# Editing a nanobody against an anti-sigma factor antagonist

A binder has a difficult job when greasy and charged side chains share one surface. It has to cover the hydrocarbon without stranding a charge away from water, and find partners for any backbone groups it buries. The target here, an anti-sigma factor antagonist, posed that problem across a site made of helices, loops and the edge of a sheet.

Target sequence: MSFRVQREGPRVQLSGTVEHASAVAAREALVRALDGLSGEVVLELSGLESASSVSISVLLRVMAEADRRKLELRLESMPRRLFEMARVSGLDSILPIESLSG

Starting nanobody (VHH): QVQLVESGGGSVQPGGSLRLSCVVSGYISSIKYVGWFRQVPGKGLEWVSGINWKSGTQYYADSVKGRFTISQDNAKNTVYLQMNSLKPEDTAMYYCAAITKYSYTGNIDLYWGKGTQVTVSS

Backbone model:
Amino acid sequence: MSFRVQREGPRVQLSGTVEHASAVAAREALVRALDGLSGEVVLELSGLESASSVSISVLLRVMAEADRRKLELRLESMPRRLFEMARVSGLDSILPIESLSG
Amino acid sequence: QVQLVESGGGSVQPGGSLRLSCVVSGYISSIKYVGWFRQVPGKGLEWVSGINWKSGTQYYADSVKGRFTISQDNAKNTVYLQMNSLKPEDTAMYYCAAITKYSYTGNIDLYWGKGTQVTVSS
């Protein structure tokens, strides 16, 4: 049970599972993936399999860091389960969700 | 520029109650949402509860539904978390956070308090 962060230019992909044990590492890896970027950045989420309060918190922390760096972060291909978590937490209209997967 | 100050944490026995407060100040008109999050050392932050600042709509994580109540007092710019039927698993540092949106960028900003400790032990 692990996660992977991959970057190609302004696109950052998060896949796998983010839970309590890996949340700090996942957040740190995502923050490092922002290094050297400017303008719009896409966080691609189709491979993310976790959909919990922890996953939402990691996304919020990464989005706050992107804003501090003056980046425009967008969320693409959000899995249905994660979107439902955003919806039940009241964050679905606040997060910059560009598209859903599935 | 939003500042948040939490208070009301402490130690209680299982089954006990605590009321957390989060006083919000600064550029309050930009706030869209205030949430409570919690963290155990070595673990990730966990969303617990939230409230839409304008509508007052309340949201709860499954783990706290029926036990916790979020509310706001607009006259005092304060968000409360009433925590009843506390369990050892609720032991954590509790943070409030405000989510704002700036019109020029469309991005969100997230402002955090410094946290207040809640300890539930037998």
């Amino acid at each position: 049970m692990s996660f992977r962060v991959q970057r190609e230019g302004p696109r950052v992909q998060l896949s796998g599972t983010v839970e309590h044990a890996s949340a700090v590492a996942a957040r740190e890896a995502l923050v490092r993936a922002l290094d050297g970027l400017s303008g719009e950045v896409v966080l691609e989420l189709s491979g993310l399999e976790s959909a919990s309060s922890v996953s939402i918190s990691v996304l919020l922390r990464v989005m706050a860091e992107a804003d501090r760096r003056k980046l425009e972060l967008r969320l693409e291909s959000m899995p249905r389960r994660l979107f439902e978590m955003a919806r039940v937490s009241g964050l679905d209209s606040i997060l910059p969700i560009e598209s859903l997967s599935g | 520029q939003v500042q948040l100050v939490e208070s009301g944490g402490g130690s209680v026995q299982p089954g006990g109650s605590l009321r957390l407060s989060c006083v919000v100040s600064g550029y309050i008109s930009s706030i869209k949402y205030v949430g409570w999050f919690r963290q155990v050392p070595g673990k990730g932050l966990e969303w617990v509860s939230g409230i839409n600042w304008k509508s007052g709509t309340q949201y709860y994580a499954d783990s706290v539904k029926g036990r916790f109540t979020i509310s706001q007092d607009n006259a005092k710019n304060t968000v409360y978390l009433q925590m009843n039927s506390l369990k050892p698993e609720d032991t954590a540092m509790y943070y409030c956070a405000a989510i704002t949106k700036y019109s020029y960028t469309g991005n969100i900003d997230l402002y955090w308090g410094k946290g207040t400790q809640v300890t539930v032990s037998s």

All structures were computer predictions, and every effect on binding was estimated from those models rather than measured. Residues are numbered sequentially along each chain, without an antibody numbering scheme.

In the starting model, the nanobody's framework lay against the target's helices, while its binding loops, CDR1 to CDR3, reached the neighbouring surface. A script chose the edits, and each mutant was built from and compared with the running best, initially this design.

## Tyr33Trp

The binder's Tyr33, in CDR1, hydrogen-bonded to the backbone of target Ser89 and rested against Ser89, Gly90, Leu91 and Ile94. With tryptophan in its place, predicted affinity decreased. Trp33 kept the hydrogen bond and most of the packing, except that on Ser89. The larger ring may have fitted less snugly, though such similar contacts explain little.

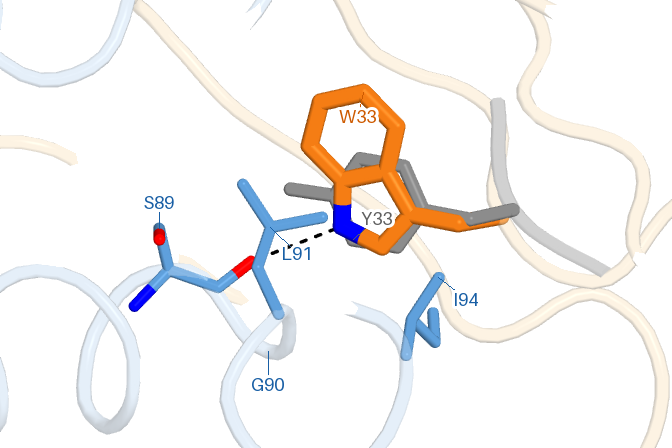
Tyr33Trp beside target Ser89, Gly90, Leu91 and Ile94, with the old side chain gray, the new one orange and target residues blue. Each close-up shows one of several predicted models, with close polar atoms joined by dashes; a bond that most other predictions lack is treated as absent in the text.

## Tyr33Glu

Glutamate next replaced the same tyrosine, which covered the target from Ser89 to Ile94. Predicted affinity decreased sharply, and the mutant could not be placed reliably on the target. A carboxylate was probably a poor substitute for a ring lying against leucine and isoleucine.

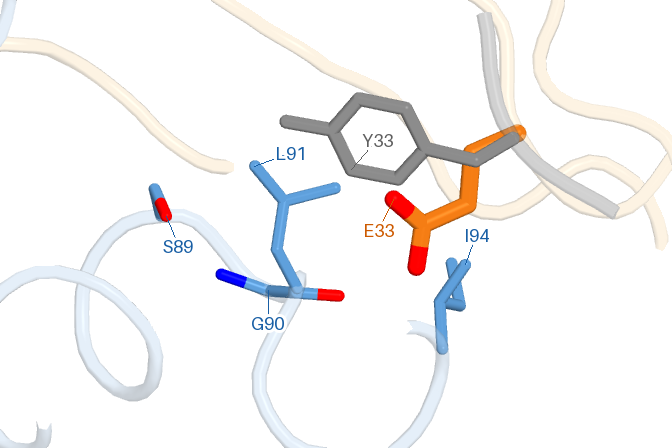
Tyr33Glu overlaid on the earlier design's pose, with target Ser89, Gly90, Leu91 and Ile94.

## Ile108Glu

In CDR3, the binder's Ile108 leaned on Met63 of a target helix. Changing it to glutamate brought a decrease in predicted affinity. Glu108 touched target Ile94 instead of Met63, and a negative charge likely sat badly among these hydrophobic neighbours.

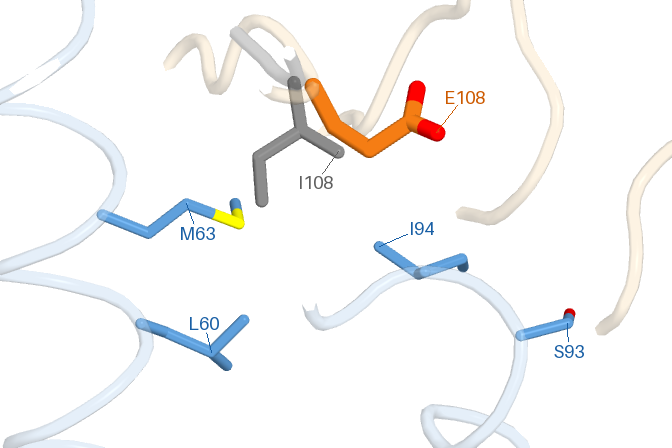
Ile108Glu with target Leu60, Met63, Ser93 and Ile94.

## Lys101Glu

This edit reversed the charge of CDR3's Lys101, which only grazed target Ser93 and Ile94. Predicted affinity went down. Glu101 made no consistent contact, and target Arg61 traded binder Leu45 for Leu110 as a packing partner. These shifts offered no clear explanation.

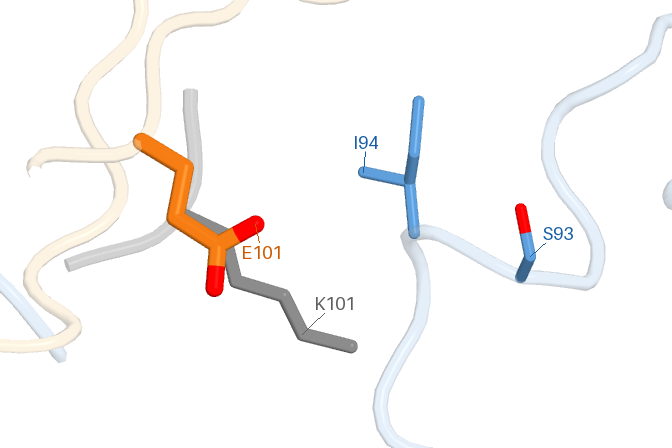
Lys101Glu near target Ser93 and Ile94.

## Tyr59Leu

The binder's Tyr59, in CDR2, lay against target Ser89 and Gly90, where a helix gives way to a loop. Leucine here produced a large decrease in predicted affinity, with no dependable binding geometry. Glycine leaves the backbone exposed, and a flat ring plausibly covered that surface better than a branched side chain could.

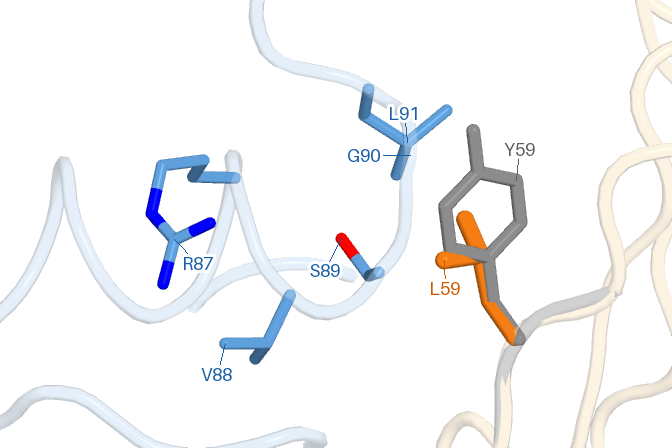
Tyr59Leu superimposed on the earlier pose, beside target Arg87 through Leu91.

## Tyr33Leu

Leucine was also tried at binder Tyr33, in place of the ring that contacted target Leu91 and Ile94 and bonded to the Ser89 backbone. Predicted affinity decreased steeply, and the docking became uncertain. Hydrophobicity alone seemed insufficient, as leucine has neither the flat face nor a side-chain hydrogen-bond donor.

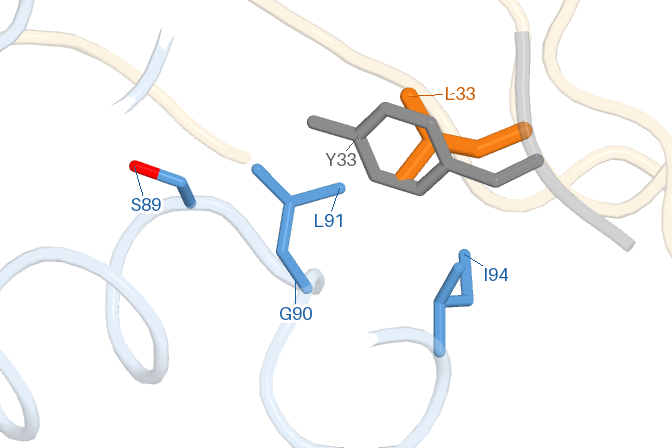
Tyr33Leu with target Ser89, Gly90, Leu91 and Ile94.

## Tyr33Ser, Ile99Leu and Lys101Tyr

This mutant changed three binder residues near target Ile94: Tyr33 and CDR3's Ile99, which both packed against it, and Lys101, which brushed it. The decrease in predicted affinity was large, and no trustworthy pose emerged. Losing the ring at position 33 was a likely contributor, but the edits could not be separated.

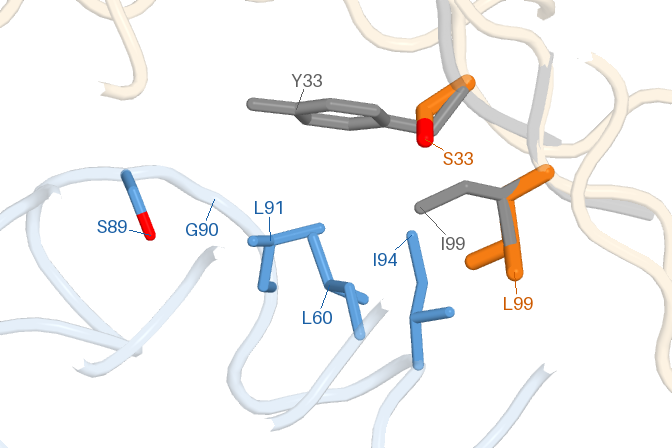
Tyr33Ser and Ile99Leu laid onto the earlier pose, with target Leu60, Ser89, Leu91 and Ile94.

## Ile99Leu

Here the binder's Ile99, in contact with target Ile94, became leucine with no other edit. Predicted affinity decreased. Leu99 still touched Ile94, so the contacts did not account for the loss. Moving the side chain's branch point may have subtly worsened the fit.

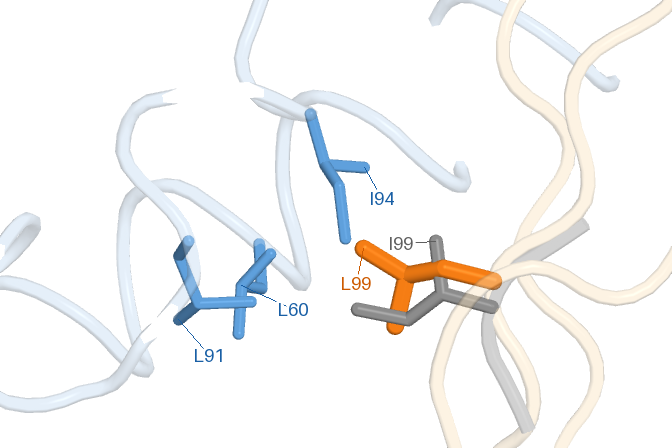
Ile99Leu among target Leu60, Leu91 and Ile94.

## Tyr33Met

Methionine offered a flexible, nonpolar replacement for binder Tyr33 and its contacts with the target's Ser89 to Ile94 stretch. A large decrease in predicted affinity followed, and the model found no convincing placement. Like leucine, methionine presumably could not reproduce the ring's packing and hydrogen bond.

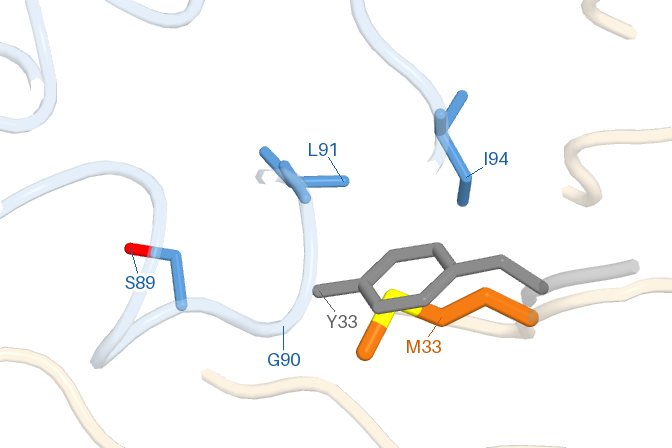
Tyr33Met next to target Ser89, Gly90, Leu91 and Ile94.

## Thr57Glu

The binder's Thr57, in CDR2, had no lasting contact with the target. Glutamate left predicted affinity essentially unchanged, and the starting design remained the running best. Glu57 also stayed clear, probably leaving its charge in water. Elsewhere, binder Ile99 and Asn107 picked up target Leu60 and Asp67, while binder Leu45 lost Arg61.

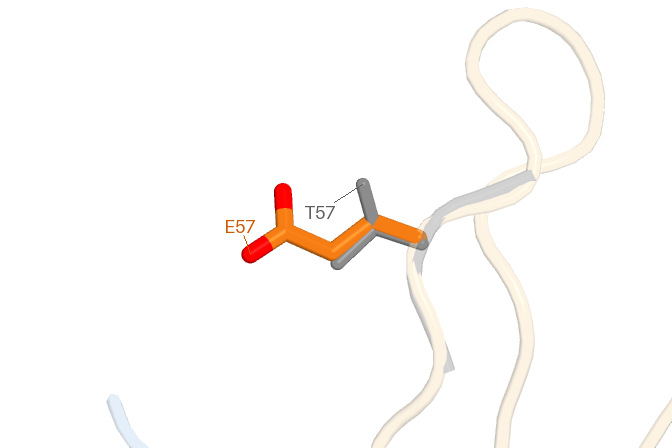
Thr57Glu, with no target residue near enough to draw.

## Tyr33Arg

Arginine, with its flat, hydrogen-bonding tip, replaced the binder tyrosine that bonded to target Ser89 and covered Leu91 and Ile94. Predicted affinity decreased markedly, leaving the pose unresolved. A donor group was apparently not enough when it came with a charge and no aromatic ring.

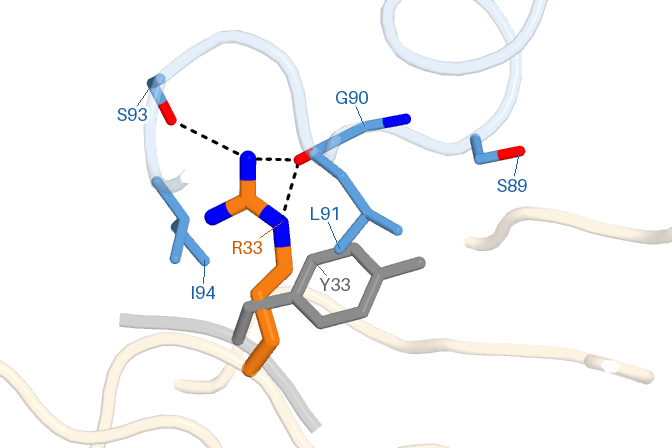
Tyr33Arg with target Ser89, Gly90, Leu91, Ser93 and Ile94.

## Tyr59Glu, Asp109Lys and Leu110Phe

Before these edits, binder Tyr59 rested on target Ser89 and Gly90. In CDR3, Asp109 sat near the like-charged target Asp67, and Leu110 touched Leu60 and Ala64. Together the edits greatly decreased predicted affinity, and no reliable complex was obtained. Removing the Tyr59 ring may have mattered, but this mutant could not assign blame.

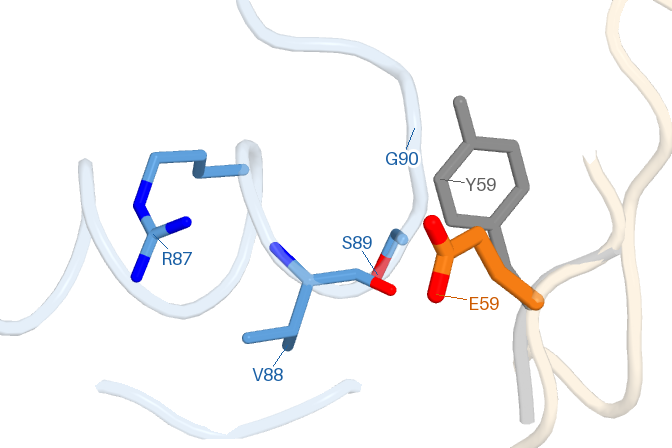
Tyr59Glu beside target Arg87, Val88, Ser89 and Gly90.

## Gly106Thr

Gly106, in the binder's CDR3, made no stable target contact. Threonine at this position increased predicted affinity, and the mutant became the running best.

Thr106 hydrogen-bonded to Glu72 on a target strand. Binder Lys101 also gained a hydrogen bond to the target Ile94 backbone, while Ile99 reached Leu60 and Asn107 reached Asp67. The hydroxyl suited an acidic partner, and replacing a flexible glycine may have steadied the loop.

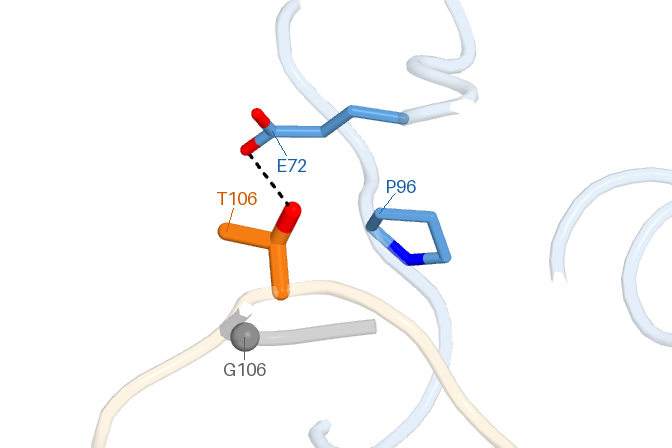
Gly106Thr with target Glu72 and Pro96.

## Asp109Lys

On the design carrying Thr106, lysine alone replaced binder Asp109, whose negative charge lay close to target Asp67. Predicted affinity increased substantially, making this the new running best.

Lys109 formed a salt bridge with Asp67, so a likely repulsion had become an attraction. Binder Thr106 added a backbone hydrogen bond to target Glu72, and binder Glu46 met Val54. The earlier triple mutant containing Asp109Lys had therefore probably suffered from its other edits.

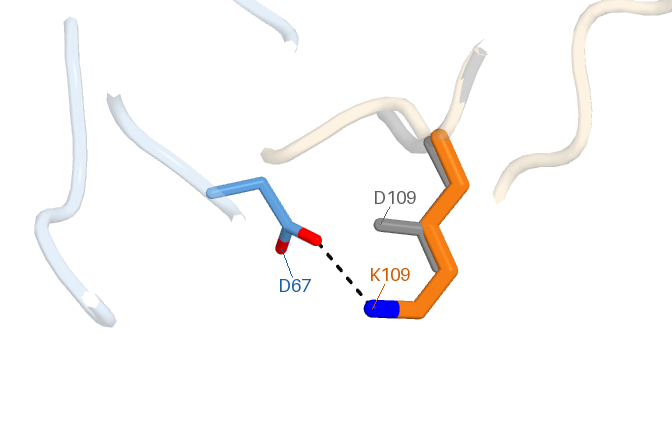
Asp109Lys and target Asp67.

## Tyr59Glu

With Thr106 and Lys109 in place, glutamate was tested singly at binder Tyr59, the ring over target Ser89 and Gly90. The result was a large decrease in predicted affinity. Glu59 touched Val88 and Ser89 but left Gly90, and Thr106 lost its backbone bond to target Glu72. As with leucine, the missing flat ring was a plausible cause.

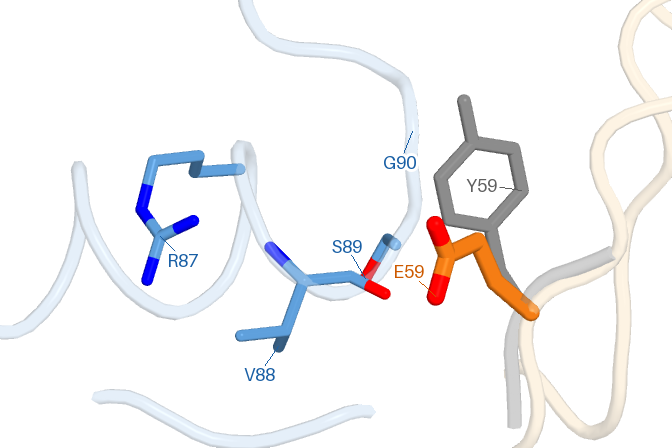
Tyr59Glu against target Arg87, Val88, Ser89 and Gly90.

## Ile28Thr

CDR1's Ile28 had no regular partner on the target. Predicted affinity held about level when it became threonine, and the edit was not kept. Thr28 likewise stayed off the interface, which probably explained the tolerance. Binder Lys32 and Leu45 gained contacts with target Ile94 and Arg61, while Thr106's backbone bond to Glu72 disappeared.

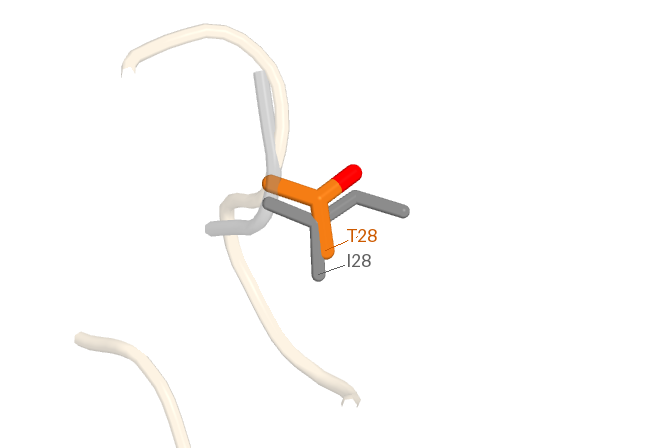
Ile28Thr, with no target residue within drawing distance.

## Tyr59Asp, Thr106Asn and Leu110Asn

All three binder residues had target contacts: Tyr59 with Ser89 and Gly90, Thr106 through hydrogen bonds to Glu72, and Leu110 with Leu60, Arg61 and Ala64. Predicted affinity decreased heavily, and the mutant's position on the target was uncertain. Short polar side chains had replaced both a ring and a leucine, which likely cost packing, though no edit's share could be isolated.

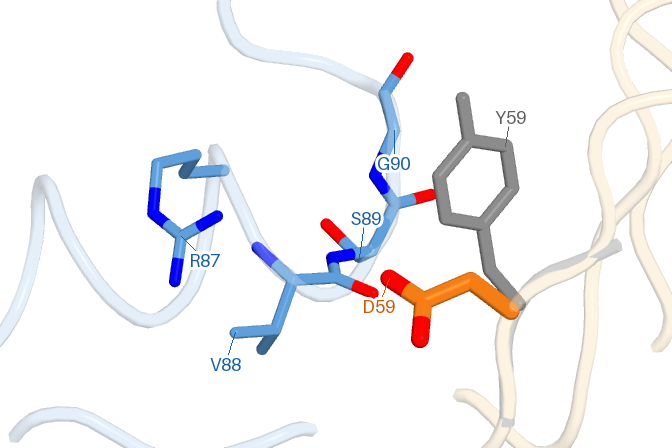
Tyr59Asp overlaid on the earlier pose, with target Arg87, Val88, Ser89 and Gly90.

## Ser29Phe, Tyr102Ser and Ile108His

Neither Ser29 in CDR1 nor Tyr102 in CDR3 consistently touched the target, while binder Ile108 packed against target Met63. Changing all three increased predicted affinity, and this mutant took over as the running best.

Phe29 made no steady contact, but Ser102 hydrogen-bonded to target Asp67. His108 kept Met63, added Ile94 and hydrogen-bonded to the Ile94 backbone. Unlike glutamate, histidine can offer a neutral ring and a donor together, which may have suited this spot.

The rest of CDR3 adjusted too. Tyr104 met target Lys70, Thr105 bonded to Asp67, and Ile99 shifted from Leu60 to Ile94, while Lys101 and Asn107 lost their hydrogen bonds to Ile94 and Asp67. The gain could be credited only to the three edits as a set.

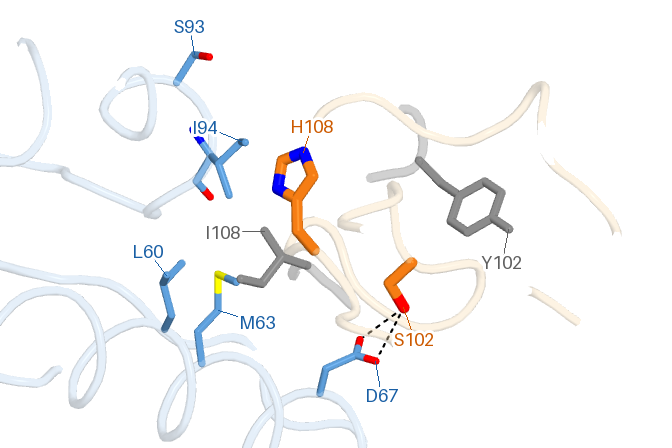
Ile108His and Tyr102Ser with target Leu60, Met63, Asp67, Ser93 and Ile94.

## The resulting design

That mutant was the best overall, carrying Ser29Phe, Tyr102Ser, Gly106Thr, Ile108His and Asp109Lys. Its interface was modelled with confidence, and its predicted affinity was far above that of the starting nanobody.

Final sequence: QVQLVESGGGSVQPGGSLRLSCVVSGYIFSIKYVGWFRQVPGKGLEWVSGINWKSGTQYYADSVKGRFTISQDNAKNTVYLQMNSLKPEDTAMYYCAAITKSSYTTNHKLYWGKGTQVTVSS

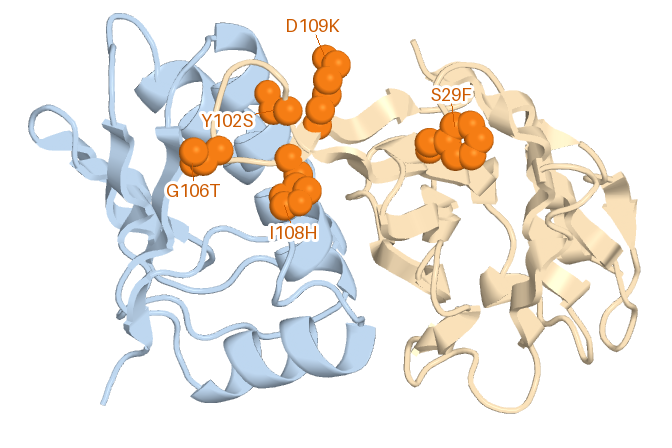
The whole final complex, with the target pale blue, the binder pale orange and side chains that differ from the start as orange spheres.

## What this target wants from a binder

The predictions favored tyrosine at binder positions 33 and 59, covering target Ser89, Gly90 and, for Tyr33, Leu91 and Ile94. Every mutant that replaced either lost predicted affinity, with tryptophan at 33 the least damaging. Beside target Ile94, isoleucine was preferred to leucine at binder position 99.

The framework supplied contacts throughout, although it was never edited. Binder Lys43, Gly44 and Glu46 met target His20, while Phe37, Leu45 and Trp47 lay along the helix running from Ser53 to Arg61. In CDR3, Leu110 retained a contact with target Ala64.

Near the target's acidic Asp67 and Glu72, the models favored hydrogen-bond donors and positive charge: threonine at binder 106 and lysine at 109. The Lys109 salt bridge was not among the final model's contacts, so removing the aspartate may have been part of that benefit. Ser102 and His108 made plausible hydrogen bonds, but were supported only as part of a combined mutant.

The predictions argued against aliphatic or charged substitutes for the two tyrosines, and against acidic side chains at binder positions 101, 108 and 109. Positions 28 and 57, away from the target, tolerated the edits tried but offered no predicted gain.